Editing an antibody Fv against a DUF5678 domain-containing protein

The starting design was an antibody Fv whose heavy and light chains were modelled against neighbouring patches of a DUF5678 domain-containing protein from Gammaproteobacteria. Every structure and outcome here came from computer prediction, with nothing measured in a laboratory. Numbering runs sequentially along each chain.

Target sequence: MNAKKEVDDNFNFFKTQLSDFKKNHLNQYALLHKKQVSGFYESENDAIQIGMKDYGEGCFSVQKVASTNIELGYQSYVIF

Starting design: VH: EVQLQESGPSLVKPSQTLSLTCSVTGDSIDDNYYSWIRKFPGNKLEYMGYIDFYGQTSYHPSLKSRISITRDTSKNQYYLQLNSVTTEDTATYYCARLGDGYWGQGTSVTVSS VL: DIVLTQSPATLSVTPGDSVSLSCRASQSVDILFHWYQQKSHESPRLLIKYVSKRFSGIPSRFSGSGSGTDFTLSINSVETEDFGMYFCQQLLVRLFTFGGGTKLEIK

This is the structural model for those sequences.
Amino acid sequence: MNAKKEVDDNFNFFKTQLSDFKKNHLNQYALLHKKQVSGFYESENDAIQIGMKDYGEGCFSVQKVASTNIELGYQSYVIF
Amino acid sequence: EVQLQESGPSLVKPSQTLSLTCSVTGDSIDDNYYSWIRKFPGNKLEYMGYIDFYGQTSYHPSLKSRISITRDTSKNQYYLQLNSVTTEDTATYYCARLGDGYWGQGTSVTVSS
Amino acid sequence: DIVLTQSPATLSVTPGDSVSLSCRASQSVDILFHWYQQKSHESPRLLIKYVSKRFSGIPSRFSGSGSGTDFTLSINSVETEDFGMYFCQQLLVRLFTFGGGTKLEIK
């Protein structure tokens, strides 16, 4: 698993969907895996914990559905 | 065979800026997360912040107004700047790759008049 | 802020003893929790990742357990090279808070 590729793919996908996500998920946190959102959560910590349980280290990322600036969110880290 | 090495001054005067360099070999610094951690007298560890794959930073809230972490990928180095230091910033400073146990040897910094 | 409270502050043992070091988090950190060792004049050394996963090269006498807020590092049959400081760390919300440490020393 290439953690950087996972994060890159998820971020690019998230950016293409942000307009739609803002309609119902503003200020929520998207949990992403393999260029798909598996869920939206009220807190970043909840999304991270679920991502670790369901996908594991290096296999997910979390993005805030923000109204303005898009920043790279939490990237699950891969141990080398 | 990843190696990290801190460098910089061992003595800084109050109100000045502490500037440290971490030199990395065996890995490209834009392929991982790189961080700064410090250990105070009395063995307390404090995480200070990191720089991610894209050069974005995340800082401990208590340091947010004074800290800057930057990098130079052509030199494979990343940097700590801590502004307006006081004697309470006296510590051993470590650079570390986040999550996988690669730490520098640490550099001792004393803030004193 | 998440506070990690380690106990005891100092643990005096004879080589061959088995010991347990405690770390309590002020709120749940689930599995985002590591243990480090630091000997005198050395950098911290990662021992256990994600509560219970030994890092590469760590002897099997080290083990981790716990969940949520209460975590334990166990050392089965302490060896002379094990004396030093032990720190817990939480990785929630990118703050990466450390506990205050437990000193493991020879009795």
């Amino acid at each position: 698993m290439n953690a950087k590729k996972e994060v890159d793919d998820n971020f690019n996908f998230f950016k293409t969907q942000l307009s739609d996500f803002k309609k119902n998920h503003l200020n929520q946190y998207a949990l992403l895996h393999k260029k798909q959102v598996s869920g939206f959560y009220e807190s970043e910590n909840d999304a991270i914990q679920i991502g670790m349980k369901d996908y594991g280290e290096g296999c997910f990322s979390v993005q805030k559905v923000a109204s303005t600036n898009i920043e790279l969110g939490y990237q699950s880290y891969v141990i080398f | 065979e990843v190696q990290l090495q801190e460098s910089g001054p061992s003595l800084v005067k109050p109100s000045q800026t502490l500037s440290l360099t971490c030199s990395v070999t065996g890995d490209s610094i834009d392929d991982n997360y790189y961080s700064w951690i410090r250990k105070f007298p009395g063995n307390k560890l404090e995480y200070m912040g990191y720089i991610d794959f894209y050069g974005q930073t995340s800082y401990h809230p208590s340091l947010k107004s004074r800290i800057s972490i930057t990098r130079d990928t052509s030199k494979n180095q990343y940097y700590l700047q801590l502004n307006s230091v006081t004697t309470e910033d006296t510590a051993t400073y470590y650079c570390a790759r986040l999550g996988d146990g690669y730490w520098g040897q640490g550099t001792s910094v004393t803030v004193s008049s | 802020d998440i506070v990690l409270t380690q106990s005891p502050a100092t643990l005096s043992v004879t080589p061959g003893d088995s010991v347990s070091l405690s770390c309590r988090a002020s709120q749940s950190v689930d599995i985002l929790f590591h243990w480090y060792q630091q000997k005198s004049h050395e950098s911290p050394r990662l021992l256990i990742k994600y509560v219970s996963k030994r890092f590469s090269g760590i002897p099997s006498r080290f083990s981790g357990s716990g969940s949520g807020t209460d975590f334990t590092l166990s050392i089965n049959s302490v060896e002379t090279e094990d004396f030093g400081m032990y720190f817990c760390q939480q990785l929630l919300v990118r703050l990466f808070t450390f506990g205050g440490g437990t000193k493991l020393e020879i009795k």

The heavy chain met one target helix through a salt bridge from Asp31 to target Lys4 and a hydrogen bond from Tyr54 to target Asp8. Heavy Asn32, Tyr33 and Gln56 hydrogen-bonded to target Tyr77, Gln75 and the Leu72 backbone, respectively. The light chain lay along helical target residues Asn45, Gln49 and Met52, with salt bridges from Arg94 to target Glu44 and from Lys49 to target Glu57. Each mutant was compared with the parent, the leading design at that point.

1. Light p.Asp30Gly, in CDR-L1, was favored by the calculation and became the parent. Asp30 had rested against target Gln49, which glycine only grazed. The pose shifted: the light Val29 backbone gained a hydrogen bond to target Gln49 and light Arg94 reached target Gln75, while heavy Tyr33 lost target Gln75 and heavy Tyr54 lost target Leu72. Removing the side chain may have let the loop's backbone approach the helix.

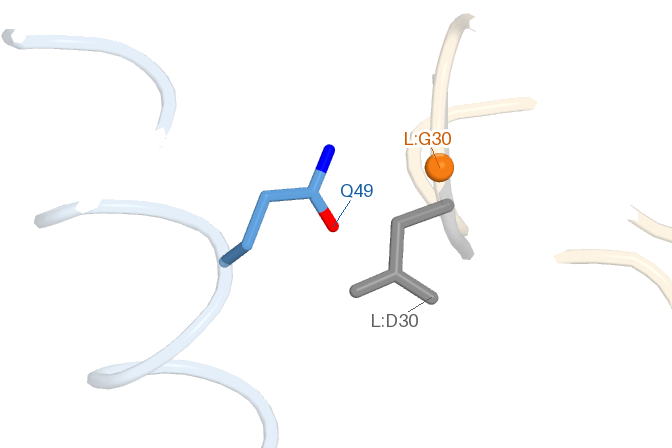
Light p.Asp30Gly beside target Gln49, with the old side chain in gray, the new in orange and target residues in blue. In every panel, a dashed line is a polar contact in that particular model; the text counts only contacts that most of the models share.

2. Heavy p.Asp52Glu, in CDR-H2, left predicted binding about the same, and the parent stayed. Asp52 had only brushed target Tyr74, whereas the longer glutamate lay against target Leu72. As the pose moved, contacts formed with target Gln75 and Ile79, but heavy Phe53 and Tyr54 gave up packing with target Ala3, Val7 and Asp8. Gains and losses apparently cancelled.

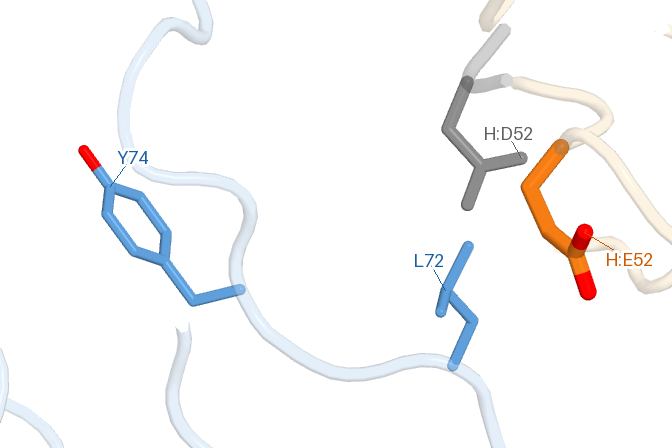
Heavy p.Asp52Glu with target Leu72 and Tyr74.

3. With heavy p.Tyr54Asp, the mutant was far less likely to bind, by the model, and was dropped. This CDR-H2 tyrosine had covered target Val7 and Asp8 and hydrogen-bonded to the latter; without it, no reliable complex emerged. Aspartate probably failed twice over, removing the ring and bringing negative charge toward an acidic residue.

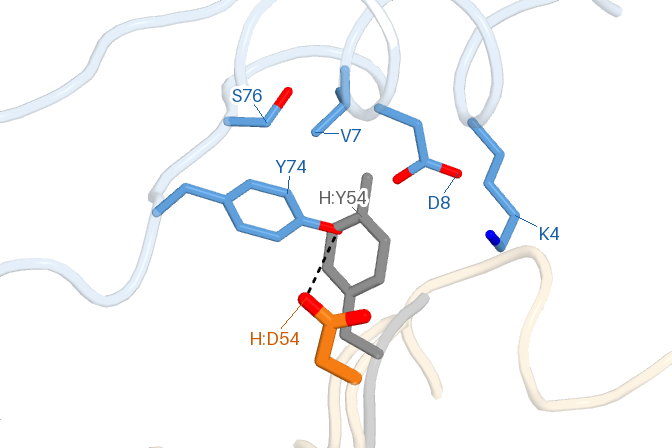
Heavy p.Tyr54Asp with target Lys4, Val7 and Asp8.

4. Heavy p.Asp52Asn was strongly disfavored by the calculation and was discarded. The model could not place the mutant with confidence, a result that the faint contact of Asp52 with target Tyr74 did not explain. Since glutamate was tolerated and the similarly sized amide was not, negative charge may have mattered here.

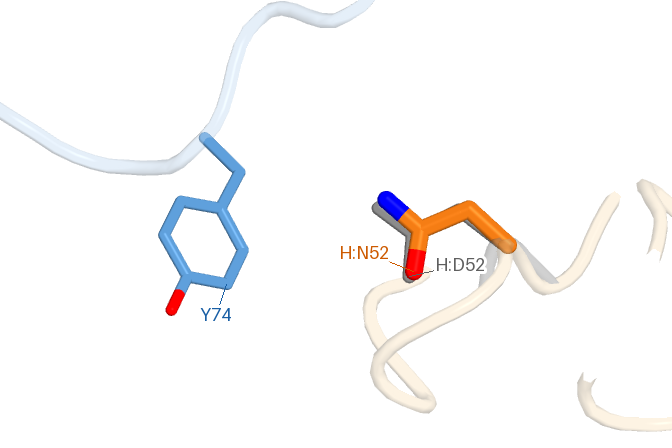
Heavy p.Asp52Asn, laid onto the parent's pose, near target Tyr74.

5. Heavy p.Gln56Arg with light p.Leu91Phe made no appreciable difference to predicted binding, so neither was kept. In CDR-H2, arginine exchanged contact with target Tyr74 for packing against target Leu72 and hydrogen bonds to the target Leu72 and Gly73 backbone. In CDR-L3, phenylalanine met target Phe80, as leucine had. The added hydrogen bonds brought the pair no net benefit.

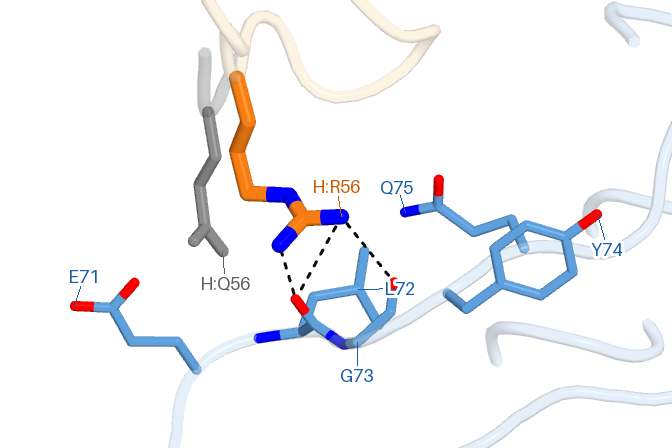
Heavy p.Gln56Arg with target Leu72, Gly73 and Tyr74.

6. The calculation was indifferent to light p.Arg94Ser, in CDR-L3, and the parent was retained. In this parent, arginine had hydrogen-bonded to the target Tyr74 backbone and leaned on target Gln75 and Tyr77. Serine made no lasting contact, suggesting that those interactions had contributed little.

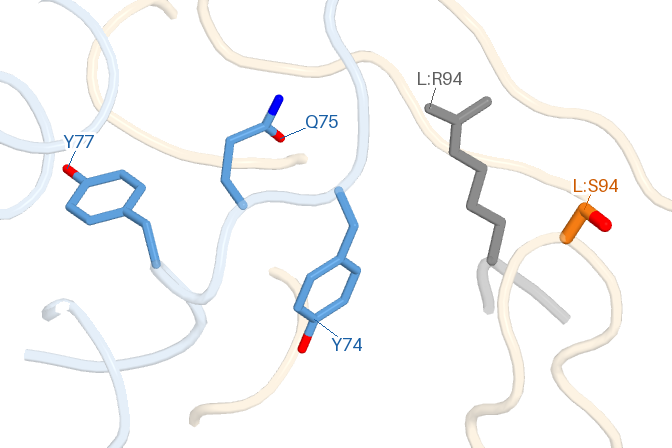
Light p.Arg94Ser with target Tyr74, Gln75 and Tyr77.

7. Heavy p.Phe53Glu was predicted to bind much more weakly and was set aside. The CDR-H2 ring had lain across target Ala3, Lys4 and Val7, and the mutant had no dependable placement. Although a lysine might seem to invite an acid, this patch probably offered mainly nonpolar surface, including the lysine's hydrocarbon stem.

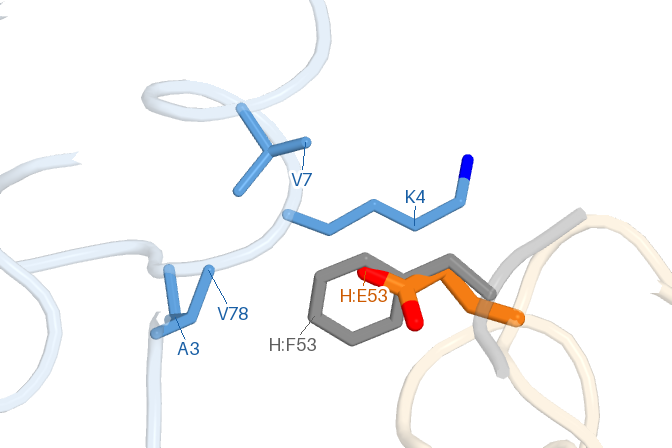
Heavy p.Phe53Glu, laid onto the parent's pose, with target Ala3, Lys4 and Val7.

8. Combining heavy p.Asp31Glu, light p.Leu91Phe and light p.Val93Asp gave a mutant predicted to bind more tightly, and all three were carried forward. Heavy residue 31, in CDR-H1, still only skimmed target Lys4, and now Asn2 too. Light Phe91 kept the contact with target Phe80. In CDR-L3, Asp93 replaced simple packing against target Asn45 with side-chain and backbone hydrogen bonds, although the light Val29 bond to target Gln49 disappeared. Pairing with the Asn45 amide was a plausible source of the gain, but no edit was isolated.

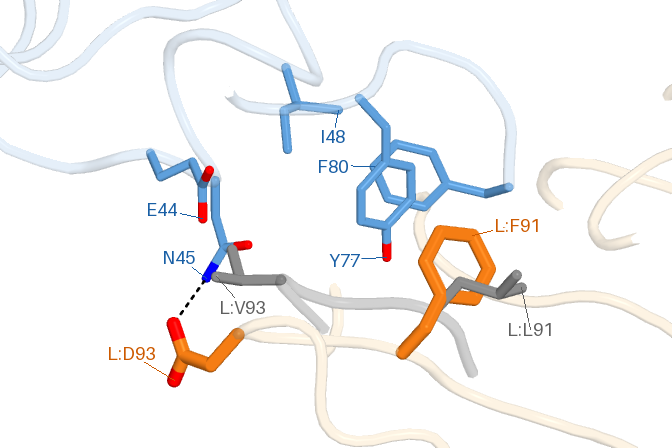
Light p.Val93Asp and p.Leu91Phe with target Glu44, Asn45 and Phe80.

9. Heavy p.Tyr33Asn, in CDR-H1, made the design more likely to bind, by the model, and gave the next parent. Tyrosine had both touched target Tyr77 and hydrogen-bonded to its backbone; asparagine kept only the packing. The contacts did not explain the gain, though a smaller residue may have fitted this loop more easily.

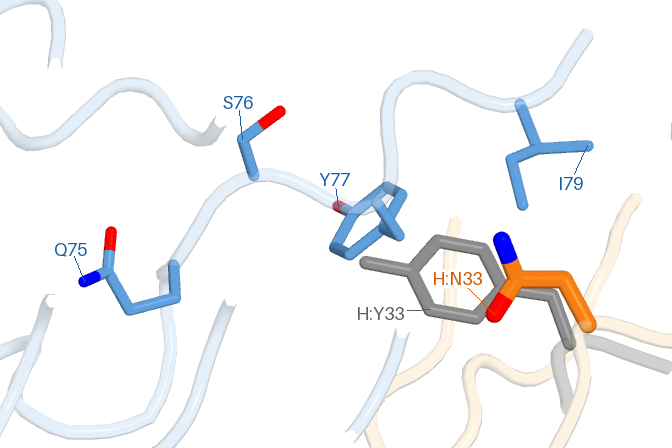
Heavy p.Tyr33Asn with target Gln75, Ser76 and Tyr77.

10. Predicted binding was essentially unchanged by heavy p.Asp30Glu, which was not adopted. Both acids made only glancing contact with target Lys4. At this edge of CDR-H1, an extra methylene seemed to matter little.

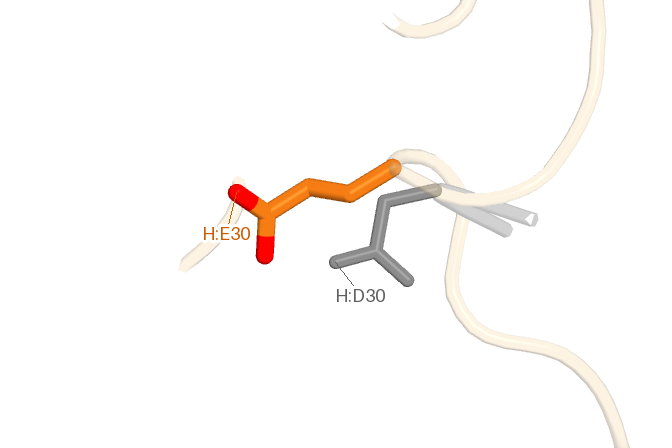
Heavy p.Asp30Glu, with no target residue close enough to draw.

11. Light p.Phe96Leu, in CDR-L3, was disfavored by the calculation, and the parent stood. Leucine still met target Phe80, and heavy Tyr50 joined it there, but heavy Asn33 lost target Tyr77 and light Leu32 lost target Asn45. An aromatic ring may have supported target Phe80, and the surrounding fit, better than a smaller aliphatic group.

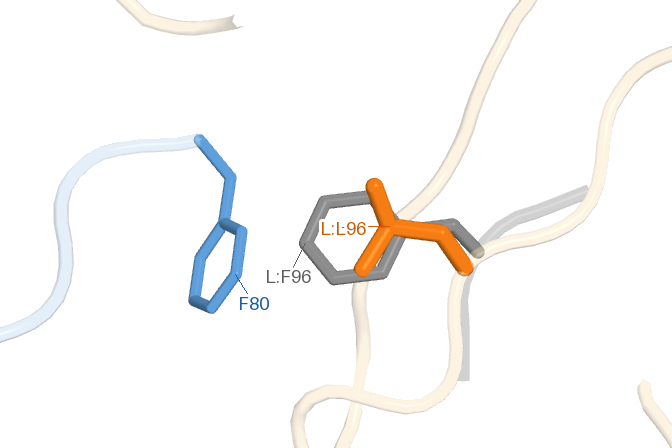
Light p.Phe96Leu with target Phe80.

12. Together, heavy p.Asp30Glu, heavy p.Leu98Ala and light p.Phe55Met were predicted to bind about as well as the parent, which remained. Heavy residue 30 stayed marginal to target Lys4, and light residue 55, in CDR-L2, had no consistent target partner in either form. In CDR-H3, alanine kept leucine's contact with target Phe80 and added target Ile79, suggesting that a large side chain was unnecessary there.

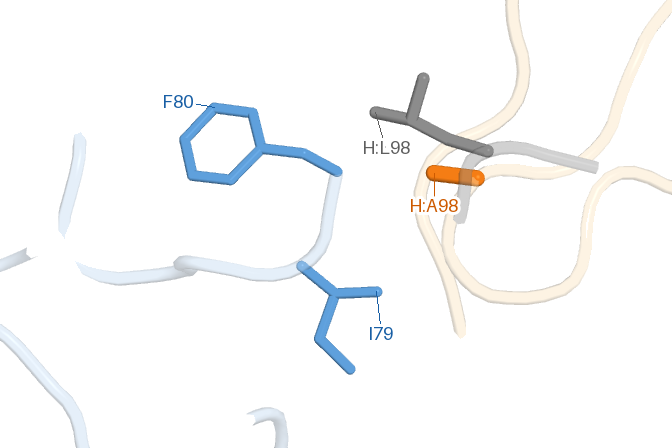
Heavy p.Leu98Ala with target Ile79 and Phe80.

13. The mutant carrying heavy p.Thr57Ala, heavy p.Leu98Ala and light p.Phe96Leu was predicted to bind more weakly and was not kept. Heavy residue 57, in CDR-H2, made no persistent contact before or after. Heavy Ala98 again reached target Ile79 and Phe80, while light Leu96 and heavy Tyr50 touched target Phe80. The light-chain edit was the likeliest cause, having been disfavored alone.

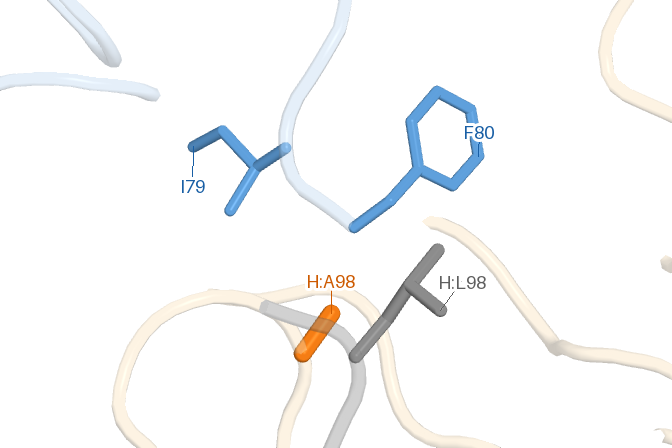
Heavy p.Leu98Ala with target Ile79 and Phe80.

14. Light p.Leu32Ser, p.Lys49Tyr and p.Arg94Tyr together were far less likely to bind, by the model, and were abandoned. In the parent, CDR-L1 Leu32 had sat against target Asn45 and Gln49, and framework Lys49 had formed a salt bridge with target Glu57. Arg94 by now paired with target Glu44 and touched target Phe80. The mutant found no convincing pose, perhaps because two charge pairs and a packing residue went at once; their shares could not be separated.

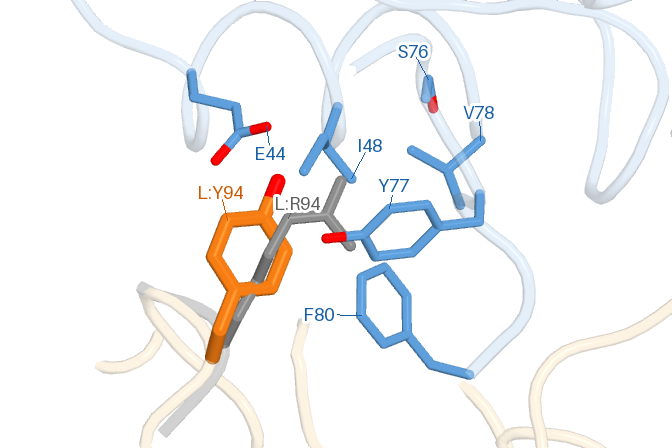
Light p.Arg94Tyr, laid onto the parent's pose, with target Glu44, Tyr77 and Phe80.

15. The calculation favored heavy p.Phe53Leu with heavy p.Leu98Val, and this mutant became the parent. Leu53 kept phenylalanine's contacts with target Lys4 and Tyr77 but lost Val7, and Val98 still met target Phe80. With no new contacts, the gain had no clear explanation and could not be assigned to either edit. Unlike glutamate at heavy 53, both substitutions preserved nonpolar character, and their smaller size may have eased the fit.

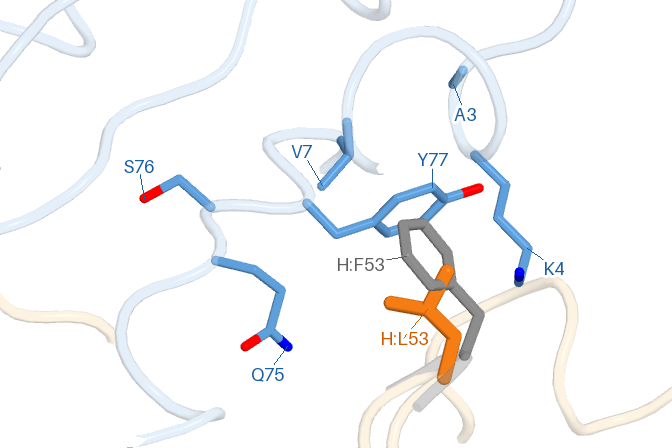
Heavy p.Phe53Leu with target Lys4, Val7 and Tyr77.

16. Light p.Leu32Tyr with light p.Phe96Ile was predicted to bind far more weakly, leaving the parent in place. Leu32 had contacted target Asn45 and Gln49, and Phe96 target Phe80; the mutant yielded no trustworthy arrangement. Tyrosine may have crowded the helix, while isoleucine, like leucine earlier, removed the ring beside target Phe80. Either or both could have been responsible.

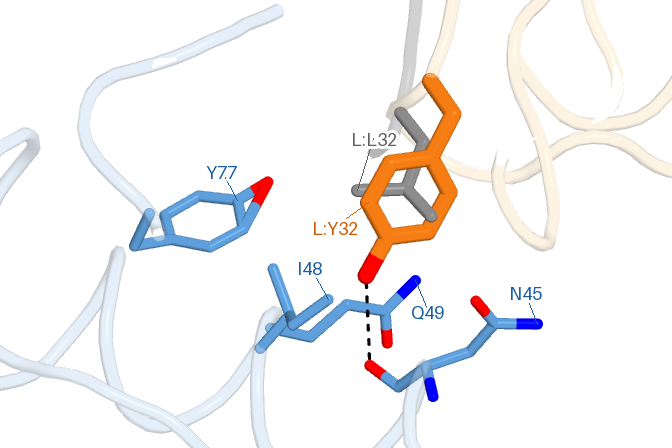
Light p.Leu32Tyr with target Asn45, Ile48 and Gln49.

Mutant 15 was the best design overall. It carried heavy p.Asp31Glu, p.Tyr33Asn, p.Phe53Leu and p.Leu98Val, with light p.Asp30Gly, p.Leu91Phe and p.Val93Asp. The model rated it far more likely to bind than the start, though its interface was predicted with only moderate confidence.

Final design: VH: EVQLQESGPSLVKPSQTLSLTCSVTGDSIDENNYSWIRKFPGNKLEYMGYIDLYGQTSYHPSLKSRISITRDTSKNQYYLQLNSVTTEDTATYYCARVGDGYWGQGTSVTVSS VL: DIVLTQSPATLSVTPGDSVSLSCRASQSVGILFHWYQQKSHESPRLLIKYVSKRFSGIPSRFSGSGSGTDFTLSINSVETEDFGMYFCQQFLDRLFTFGGGTKLEIK

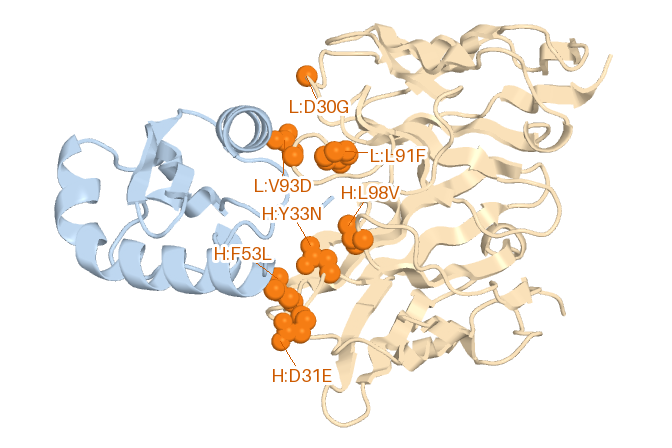
The whole final complex, with the target in pale blue, the binder in pale orange and side chains differing from the start as orange spheres.

Against this target, the predictions favored nonpolar surroundings for target Phe80, with phenylalanine at light 96, supported by light Phe91 and a modestly sized heavy 98. At the helix bearing target Lys4, Val7 and Asp8, they favored a hydrophobic heavy 53 and tyrosine at heavy 54. Heavy 52 appeared to need an acid, while asparagine suited heavy 33 beside target Tyr77.

Along target Asn45 and Gln49, the favored designs had glycine at light 30, leucine at light 32 and a hydrogen-bonding aspartate at light 93. They also retained light Lys49 and Arg94 opposite target Glu57 and Glu44, although neither salt bridge was tested alone and serine had been tolerated at light 94 in an earlier pose. The predictions argued against acids at heavy 53 or 54, an amide at heavy 52 and loss of the ring at light 96, and, less certainly, against replacing light Leu32.